Engineer: A phenylalanine sits on a helix beside a strand in our target, an anti-sigma factor antagonist from Streptomyces. The binder is a nanobody, numbered sequentially rather than by an antibody scheme.

The target sequence is: MSTYSDLRIDVREEPGRVTVADVSGPLDLHTAPFLHQQLTRTLERNPALILNLAGVSFCDSSGLNTLIRLHRRAQDAGGRLMLAAPPAHLSRMLVRTGLDTVLHRYASVGEAQAQRPAR

The starting nanobody is: QVQLVESGGGSVQAGGSLRLSCAASGNLSDFKVVGWFRQAPGKEREGVAALLTADGKTYYADSVKGRFTVSLDNAKNTVYLQMNSLKPEDTALYYCAAGRTVRASSNLPPSDYKYWGQGTQVTVSA

Co-folded model of the target and the binder:
């Protein structure tokens, strides 16, 4: 059991492979800055990133804003942010806000890994 | 395979100082966090200090804050634990550990760490 409002990020980096970051816990006003800080550094090393959201227990507007900012940062670095396995509550939020047309979503990490980035 | 090797343990009188070193056989880029843990006889392994390799941010257990300092020497691929004002309660087997999991909190659970050293003994006499 995680501590109170604790966000965890497990980053898997391998040469020649797309980086995968597993995120679990709440993504809110208190934790979103930490996610942004950590994944910005990850994107500096490899601008193609799969963000596994299966463990996200809660997401508010602060969390969504962070995903948008990371999307733009990946894009500006010539890469791509790929959202894998967003839970139902987050998926509904993305659709209702129209962000599903901007953010690249996949049903699983495996499906995201099967995509090839554009040149 | 990643290996972590601790050194610098020993015996010292209360109030003294020791510096522990942890040399990594793999690149520190393979780790997101390096930490120091300790285990006294009959007790659970507990987190002492941790350092995020990306930006150097540090975390400390309350019991050692102000007395212990964790640091990273990238050129030597080595993490240090400077232990000042040592107390008999600091007597323990000290472990270096590394992992890929980072947390928003300052919590130092051993389950976040995948690779462990063999430990170095620190004994502080009254």
């Amino acid at each position: 059991m995680s501590t109170y409002s604790d966000l965890r990020i497990d980053v898997r980096e391998e040469p020649g492979r797309v980086t995968v970051a597993d995120v679990s816990g709440p993504l809110d006003l208190h934790t979103a800055p930490f996610l942004h800080q950590q994944l910005t550094r990850t994107l500096e090393r490899n601008p193609a990133l799969i963000l596994n959201l299966a463990g996200v227990s809660f997401c508010d507007s602060s969390g969504l804003n962070t995903l948008i900012r990371l999307h733009r940062r990946a894009q500006d670095a010539g890469g791509r942010l790929m959202l894998a396995a967003p839970p139902a509550h987050l998926s509904r939020m993305l659709v209702r806000t129209g962000l599903d047309t901007v953010l690249h979503r996949y049903a699983s990490v495996g499906e995201a890994q099967a995509q090839r980035p554009a040149r | 395979q990643v290996q972590l090797v601790e050194s610098g343990g020993g015996s010292v009188q209360a109030g003294g100082s020791l510096r522990l070193s942890c040399a990594a056989s793999g690149n520190l880029s393979d780790f997101k966090v390096v930490g120091w843990f300790r285990q006294a006889p009959g007790k659970e392994r507990e987190g002492v200090a941790a350092l995020l390799t990306a930006d150097g941010k540090t975390y400390y257990a309350d019991s050692v804050k102000g007395r212990f300092t964790v640091s990273l020497d990238n050129a030597k691929n080595t993490v240090y634990l400077q232990m000042n004002s040592l107390k008999p309660e600091d007597t323990a087997l000290y472990y270096c550990a590394a992992g890929r999991t980072v947390r928003a909190s300052s919590n130092l659970p051993p389950s976040d760490y995948k690779y462990w050293g063999q430990g170095t003994q620190v004994t502080v006499s009254a």

How do they meet around that ring?

Analyst: The ring is the target's Phe34. The nanobody's CDR3 loop rests against it and pairs backbone to backbone with target Leu7, Ile9 and Val11. All structures and outcomes here are computed predictions about the interface, not measurements.

Engineer: What does the first step, A104R in CDR3, do?

Analyst: Ala104 touches target Phe34, and its backbone hydrogen-bonds to Asp6 and Leu7. The edit outperforms the start in silico and gives the new parent sequence, on which further edits build. Arginine keeps those contacts, reaches target His30 and Thr31, and bonds to the His30 backbone. That reach may explain the gain, though CDR1 and CDR2 also pick up helix contacts, while binder Arg103 loses its salt bridge to Asp6.

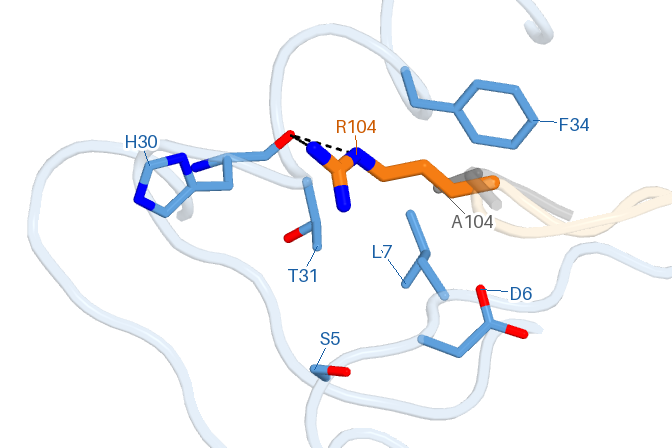
A104R is shown near target His30, Thr31 and Phe34, with the old side chain gray, the new one orange and target residues blue. Dashes in these pictures mark polar contacts in a single prediction; the text goes by what most predictions agree on, which may be fewer bonds.

Engineer: What about D55T in CDR2?

Analyst: In the parent sequence, Asp55 hydrogen-bonds to target Gln38. The calculation strongly disfavors the edit, so it is dropped. The variant cannot be placed reliably on the target, leaving no contacts to interpret. Threonine's branched side chain may suit this loop poorly.

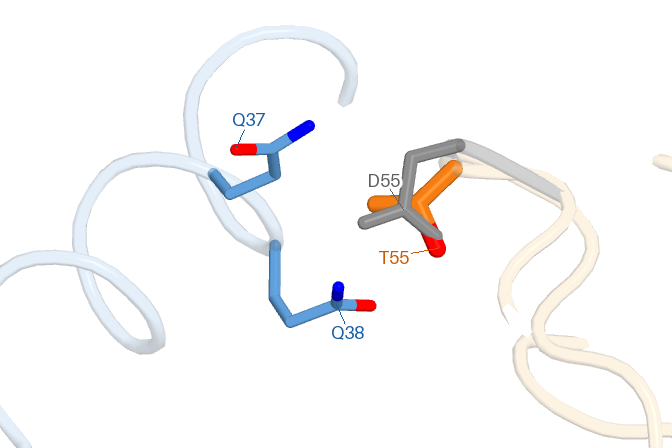
D55T is overlaid on the parent pose beside target Gln37 and Gln38.

Engineer: And R100N in CDR3?

Analyst: Arg100 at this point holds target Val11 only through a backbone hydrogen bond. The edit is predicted to be beneficial and is carried forward. Asparagine preserves that bond, and binder Val102 gains contact with target Gln38. A smaller, uncharged residue plausibly lets the loop settle better.

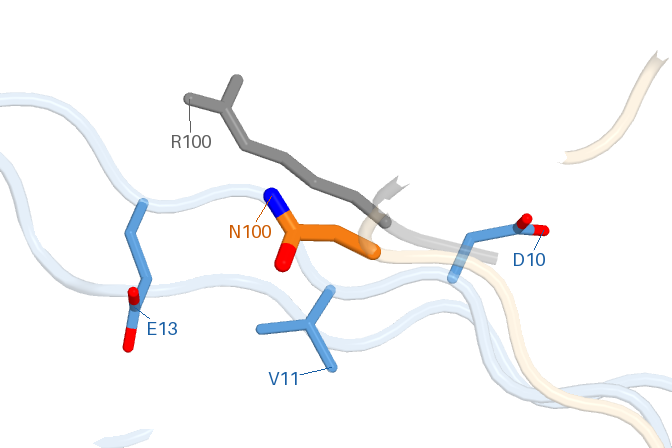
R100N appears with target Asp10, Val11 and Glu13.

Engineer: How do R103Y, R104A and S106N fare together?

Analyst: Arg103 lies against target Arg8, a like charge. Arg104 reaches target His30, Thr31 and Phe34, and Ser106 has no lasting partner. The combination is favored by the calculation and becomes the parent sequence.

Tyr103 rests against target Asp6 and Arg8 and hydrogen-bonds to the latter. Ala104 gives up His30 and Thr31 but retains Phe34 and its backbone bonds, while Asn106 adds a backbone-mediated bond to Asp6. Binder Asp112 gains a salt bridge to Arg8, and Ser105 loses some packing against Asp6. Less repulsion near Arg8 may help, but no single edit can take the credit.

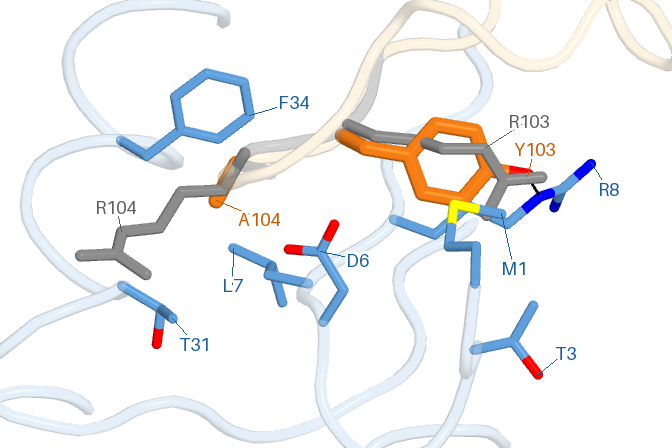
R104A and R103Y are drawn with target Asp6, Arg8, Thr31 and Phe34.

Engineer: What happens with S105D?

Analyst: Ser105 hydrogen-bonds to target Asp6 through both backbone and side chain. The variant underperforms by a wide margin in silico and is discarded. No dependable arrangement of the complex emerges. A likely cause is repulsion between the new carboxylate and Asp6, where serine offers a hydroxyl donor.

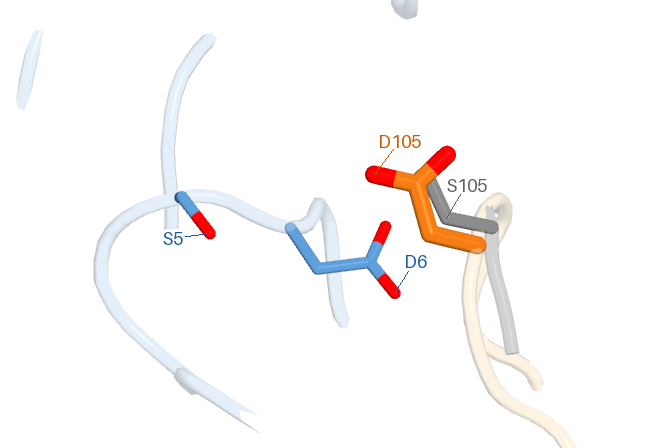
S105D is superimposed on the parent pose near target Ser5 and Asp6.

Engineer: What does Y103F do?

Analyst: Tyr103 lies against target Asp6 and Arg8, with a hydrogen bond to Arg8. Removing its hydroxyl is predicted to be neutral, so tyrosine stays. Phenylalanine keeps the packing without the bond, and binder Lys32 loses its bond to target Thr42. The hydroxyl appears dispensable.

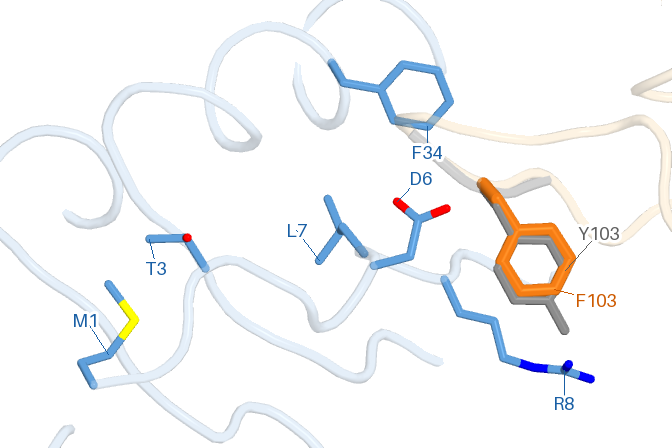
Y103F is shown beside target Asp6, Leu7 and Arg8.

Engineer: And Y103K?

Analyst: This replaces the whole ring that meets target Asp6 and Arg8. The calculation has no real preference, and the parent sequence stands. Lysine still lies along Arg8 despite their like charges. That suggests side-chain contact matters more here than aromaticity, and it weakens charge relief as the explanation for the earlier combined gain.

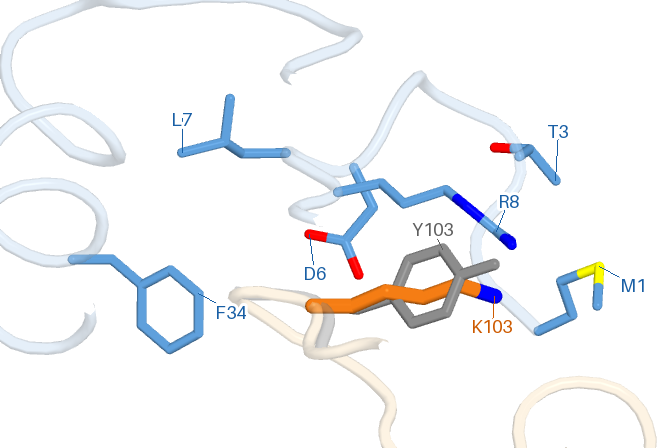
Y103K appears near target Asp6 and Arg8.

Engineer: The next step combines D30M, T53N and Y103A. What follows?

Analyst: Asp30 in CDR1 forms a salt bridge with target Arg45, Thr53 in CDR2 grazes target Arg41, and Tyr103 meets Asp6 and Arg8. The set is predicted to be deleterious and is not kept. Met30 only brushes target Glu13, Asn53 has no steady partner, and Ala103 retains contact with Arg8 alone. Binder Ala54 shifts from target Gln38 to Arg41, while binder Lys32 and Asp55 lose their bonds to Thr42 and Gln38. The missing salt bridge and reduced packing could both contribute, but their effects cannot be separated.

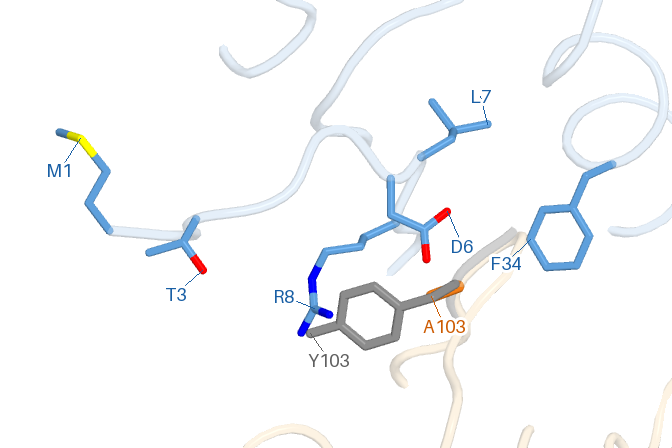
Y103A is drawn with target Asp6, Leu7 and Arg8.

Engineer: How about D55G?

Analyst: It removes the side chain that bonds to target Gln38. The variant performs about the same in silico, and Asp55 remains. Glycine skims target Gln37, while binder Ala54 gains a backbone bond to Gln38 and contact with Arg41, possibly compensating. The threonine result therefore seems to reflect threonine's shape or backbone preferences more than the loss of aspartate.

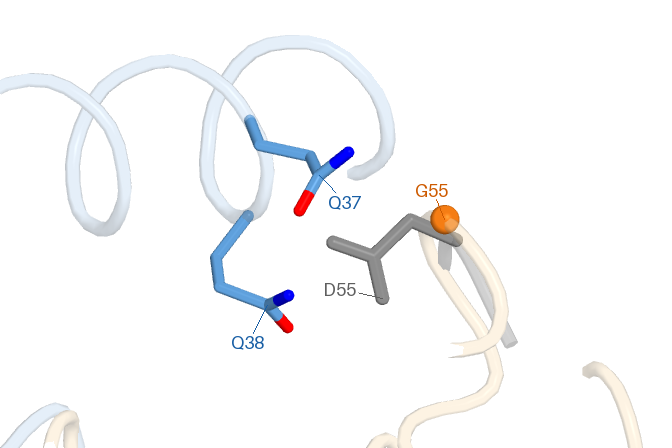
D55G is shown with target Gln37 and Gln38.

Engineer: What does the calculation make of Y103G?

Analyst: The edit strips away the side chain lying on target Asp6 and Arg8. It is disfavored, leaving the parent sequence unchanged. Glycine makes only glancing contacts. Binder Asn106 gains a backbone bond to Arg8, but binder Thr101 loses contact with Arg8, and Ala54 and Asp55 lose target Gln38. Since phenylalanine and lysine are tolerated, position 103 probably needs a substantial side chain, and glycine may also loosen the loop.

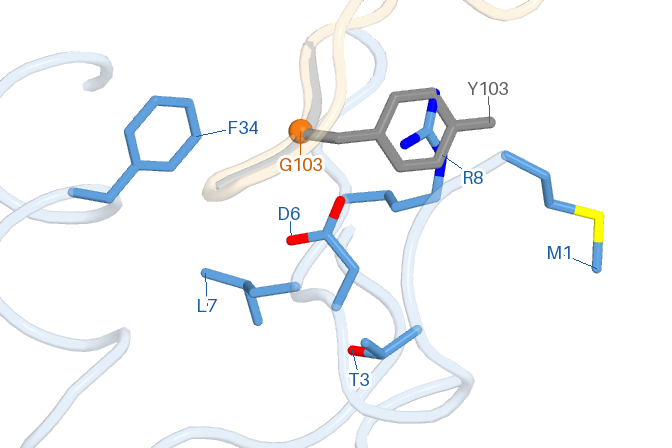
Y103G appears among target Asp6, Leu7, Arg8 and Phe34.

Engineer: And T53H?

Analyst: Thr53 has just a faint contact with target Arg41. The edit is predicted to be neutral and is not adopted. Histidine does hydrogen-bond to Arg41, but that may only repay the cost of separating both polar groups from water.

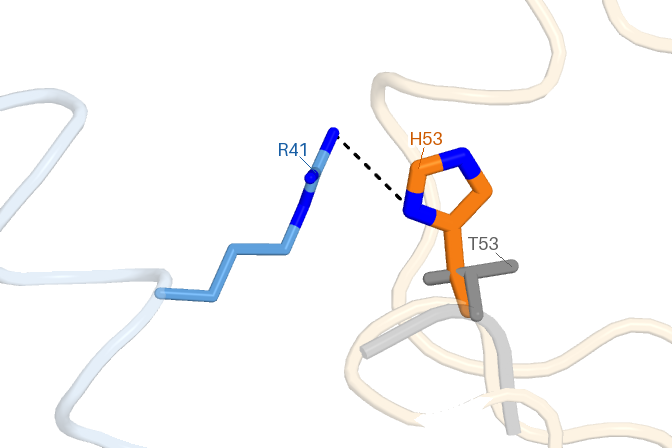
T53H is drawn beside target Arg41.

Engineer: What about its neighbor, with L52F?

Analyst: Leu52 sits against target Phe34. The edit is predicted to be strongly deleterious, so leucine stays. The new ring still meets Phe34, but binder Ala54 and Asp55 both lose target Gln38. The extra bulk may push CDR2 away from the helix.

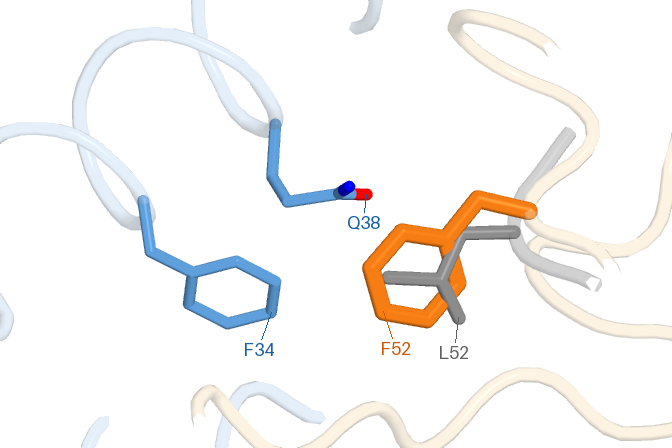
L52F is shown with target Phe34 and Gln38.

Engineer: How does a step with N100Y, Y103Q and S105T turn out?

Analyst: Asn100 pairs with the backbone of target Val11, Tyr103 meets target Asp6 and Arg8, and Ser105 bonds to Asp6. This variant greatly underperforms in silico and is set aside. Its placement is too uncertain to read contacts from. The edits all lie in the stretch that follows the target strand and may disturb that pairing, but none can be singled out.

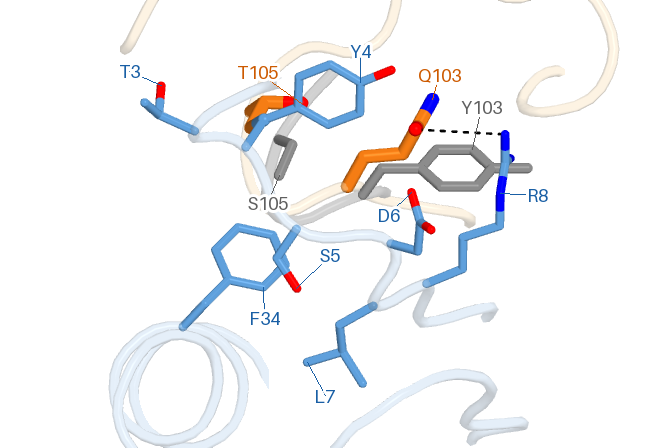
Y103Q and S105T appear near target Ser5, Asp6 and Arg8.

Engineer: What does N106D do?

Analyst: Asn106 has a backbone-mediated hydrogen bond with target Asp6. The calculation disfavors the edit, and asparagine is retained. Aspartate loses the bond and scarcely reaches Asp6. As at position 105, repulsion between carboxylates is a reasonable inference.

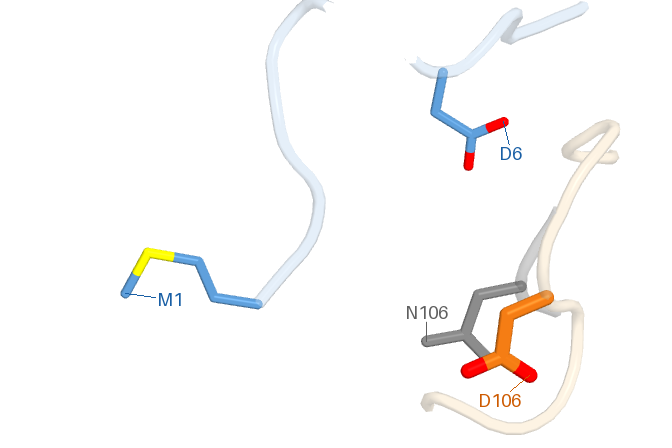
N106D is drawn with target Met1 and Asp6.

Engineer: And N100R?

Analyst: Asn100 makes the backbone bond to target Val11. Restoring arginine is predicted to be strongly deleterious, so the parent sequence holds. The variant has no trustworthy placement. This agrees in direction with R100N, but earlier designs do accommodate Arg100, so the severity may depend on the later CDR3 edits. The contacts do not explain it.

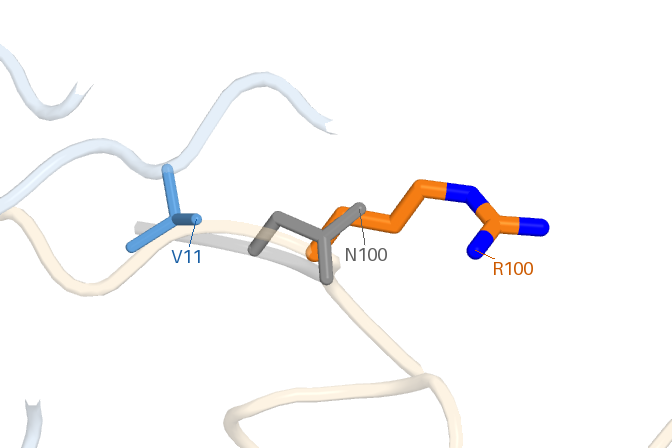
N100R is overlaid on the parent pose beside target Val11.

Engineer: Which design comes out best overall?

Analyst: It is the one from the fourth step, which far outperforms the start in silico and has a confidently predicted interface. It carries R100N, R103Y and S106N, with position 104 back at alanine.

Its sequence is: QVQLVESGGGSVQAGGSLRLSCAASGNLSDFKVVGWFRQAPGKEREGVAALLTADGKTYYADSVKGRFTVSLDNAKNTVYLQMNSLKPEDTALYYCAAGNTVYASNNLPPSDYKYWGQGTQVTVSA

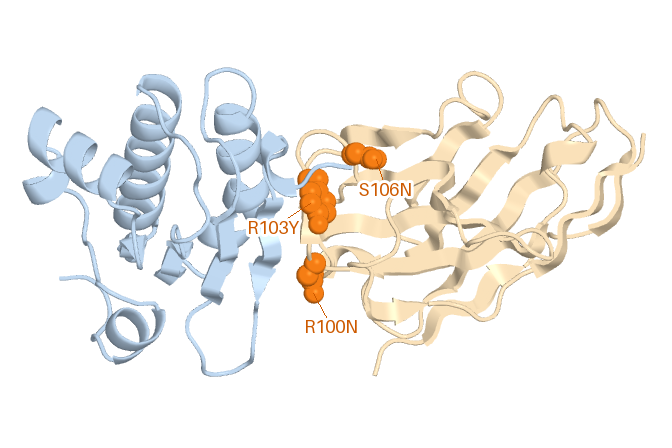
The whole final complex shows the target in pale blue and the binder in pale orange, with side chains that differ from the start as orange spheres.

Engineer: So what does this target want from a binder?

Analyst: The predictions favor a CDR3 whose backbone at positions 100, 102 and 104 pairs with target Val11, Ile9 and Leu7. They prefer asparagine to arginine at 100, and a sizable side chain at 103 against target Arg8, where tyrosine, phenylalanine and lysine do about equally well. Uncharged polar Ser105 and Asn106 suit target Asp6.

Binder Leu52, Val102 and Ala104 surround target Phe34 with aliphatic side chains, although arginine at 104 is favored in the starting background. Binder Asp30 and Asp112 form modelled salt bridges with target Arg45 and Arg8, but neither is tested alone. An extra hydrogen bond from position 53 brings no predicted gain.

The predictions argue against acids at 105 or 106, glycine at 103, phenylalanine at 52, and threonine at 55, where aspartate or glycine serves.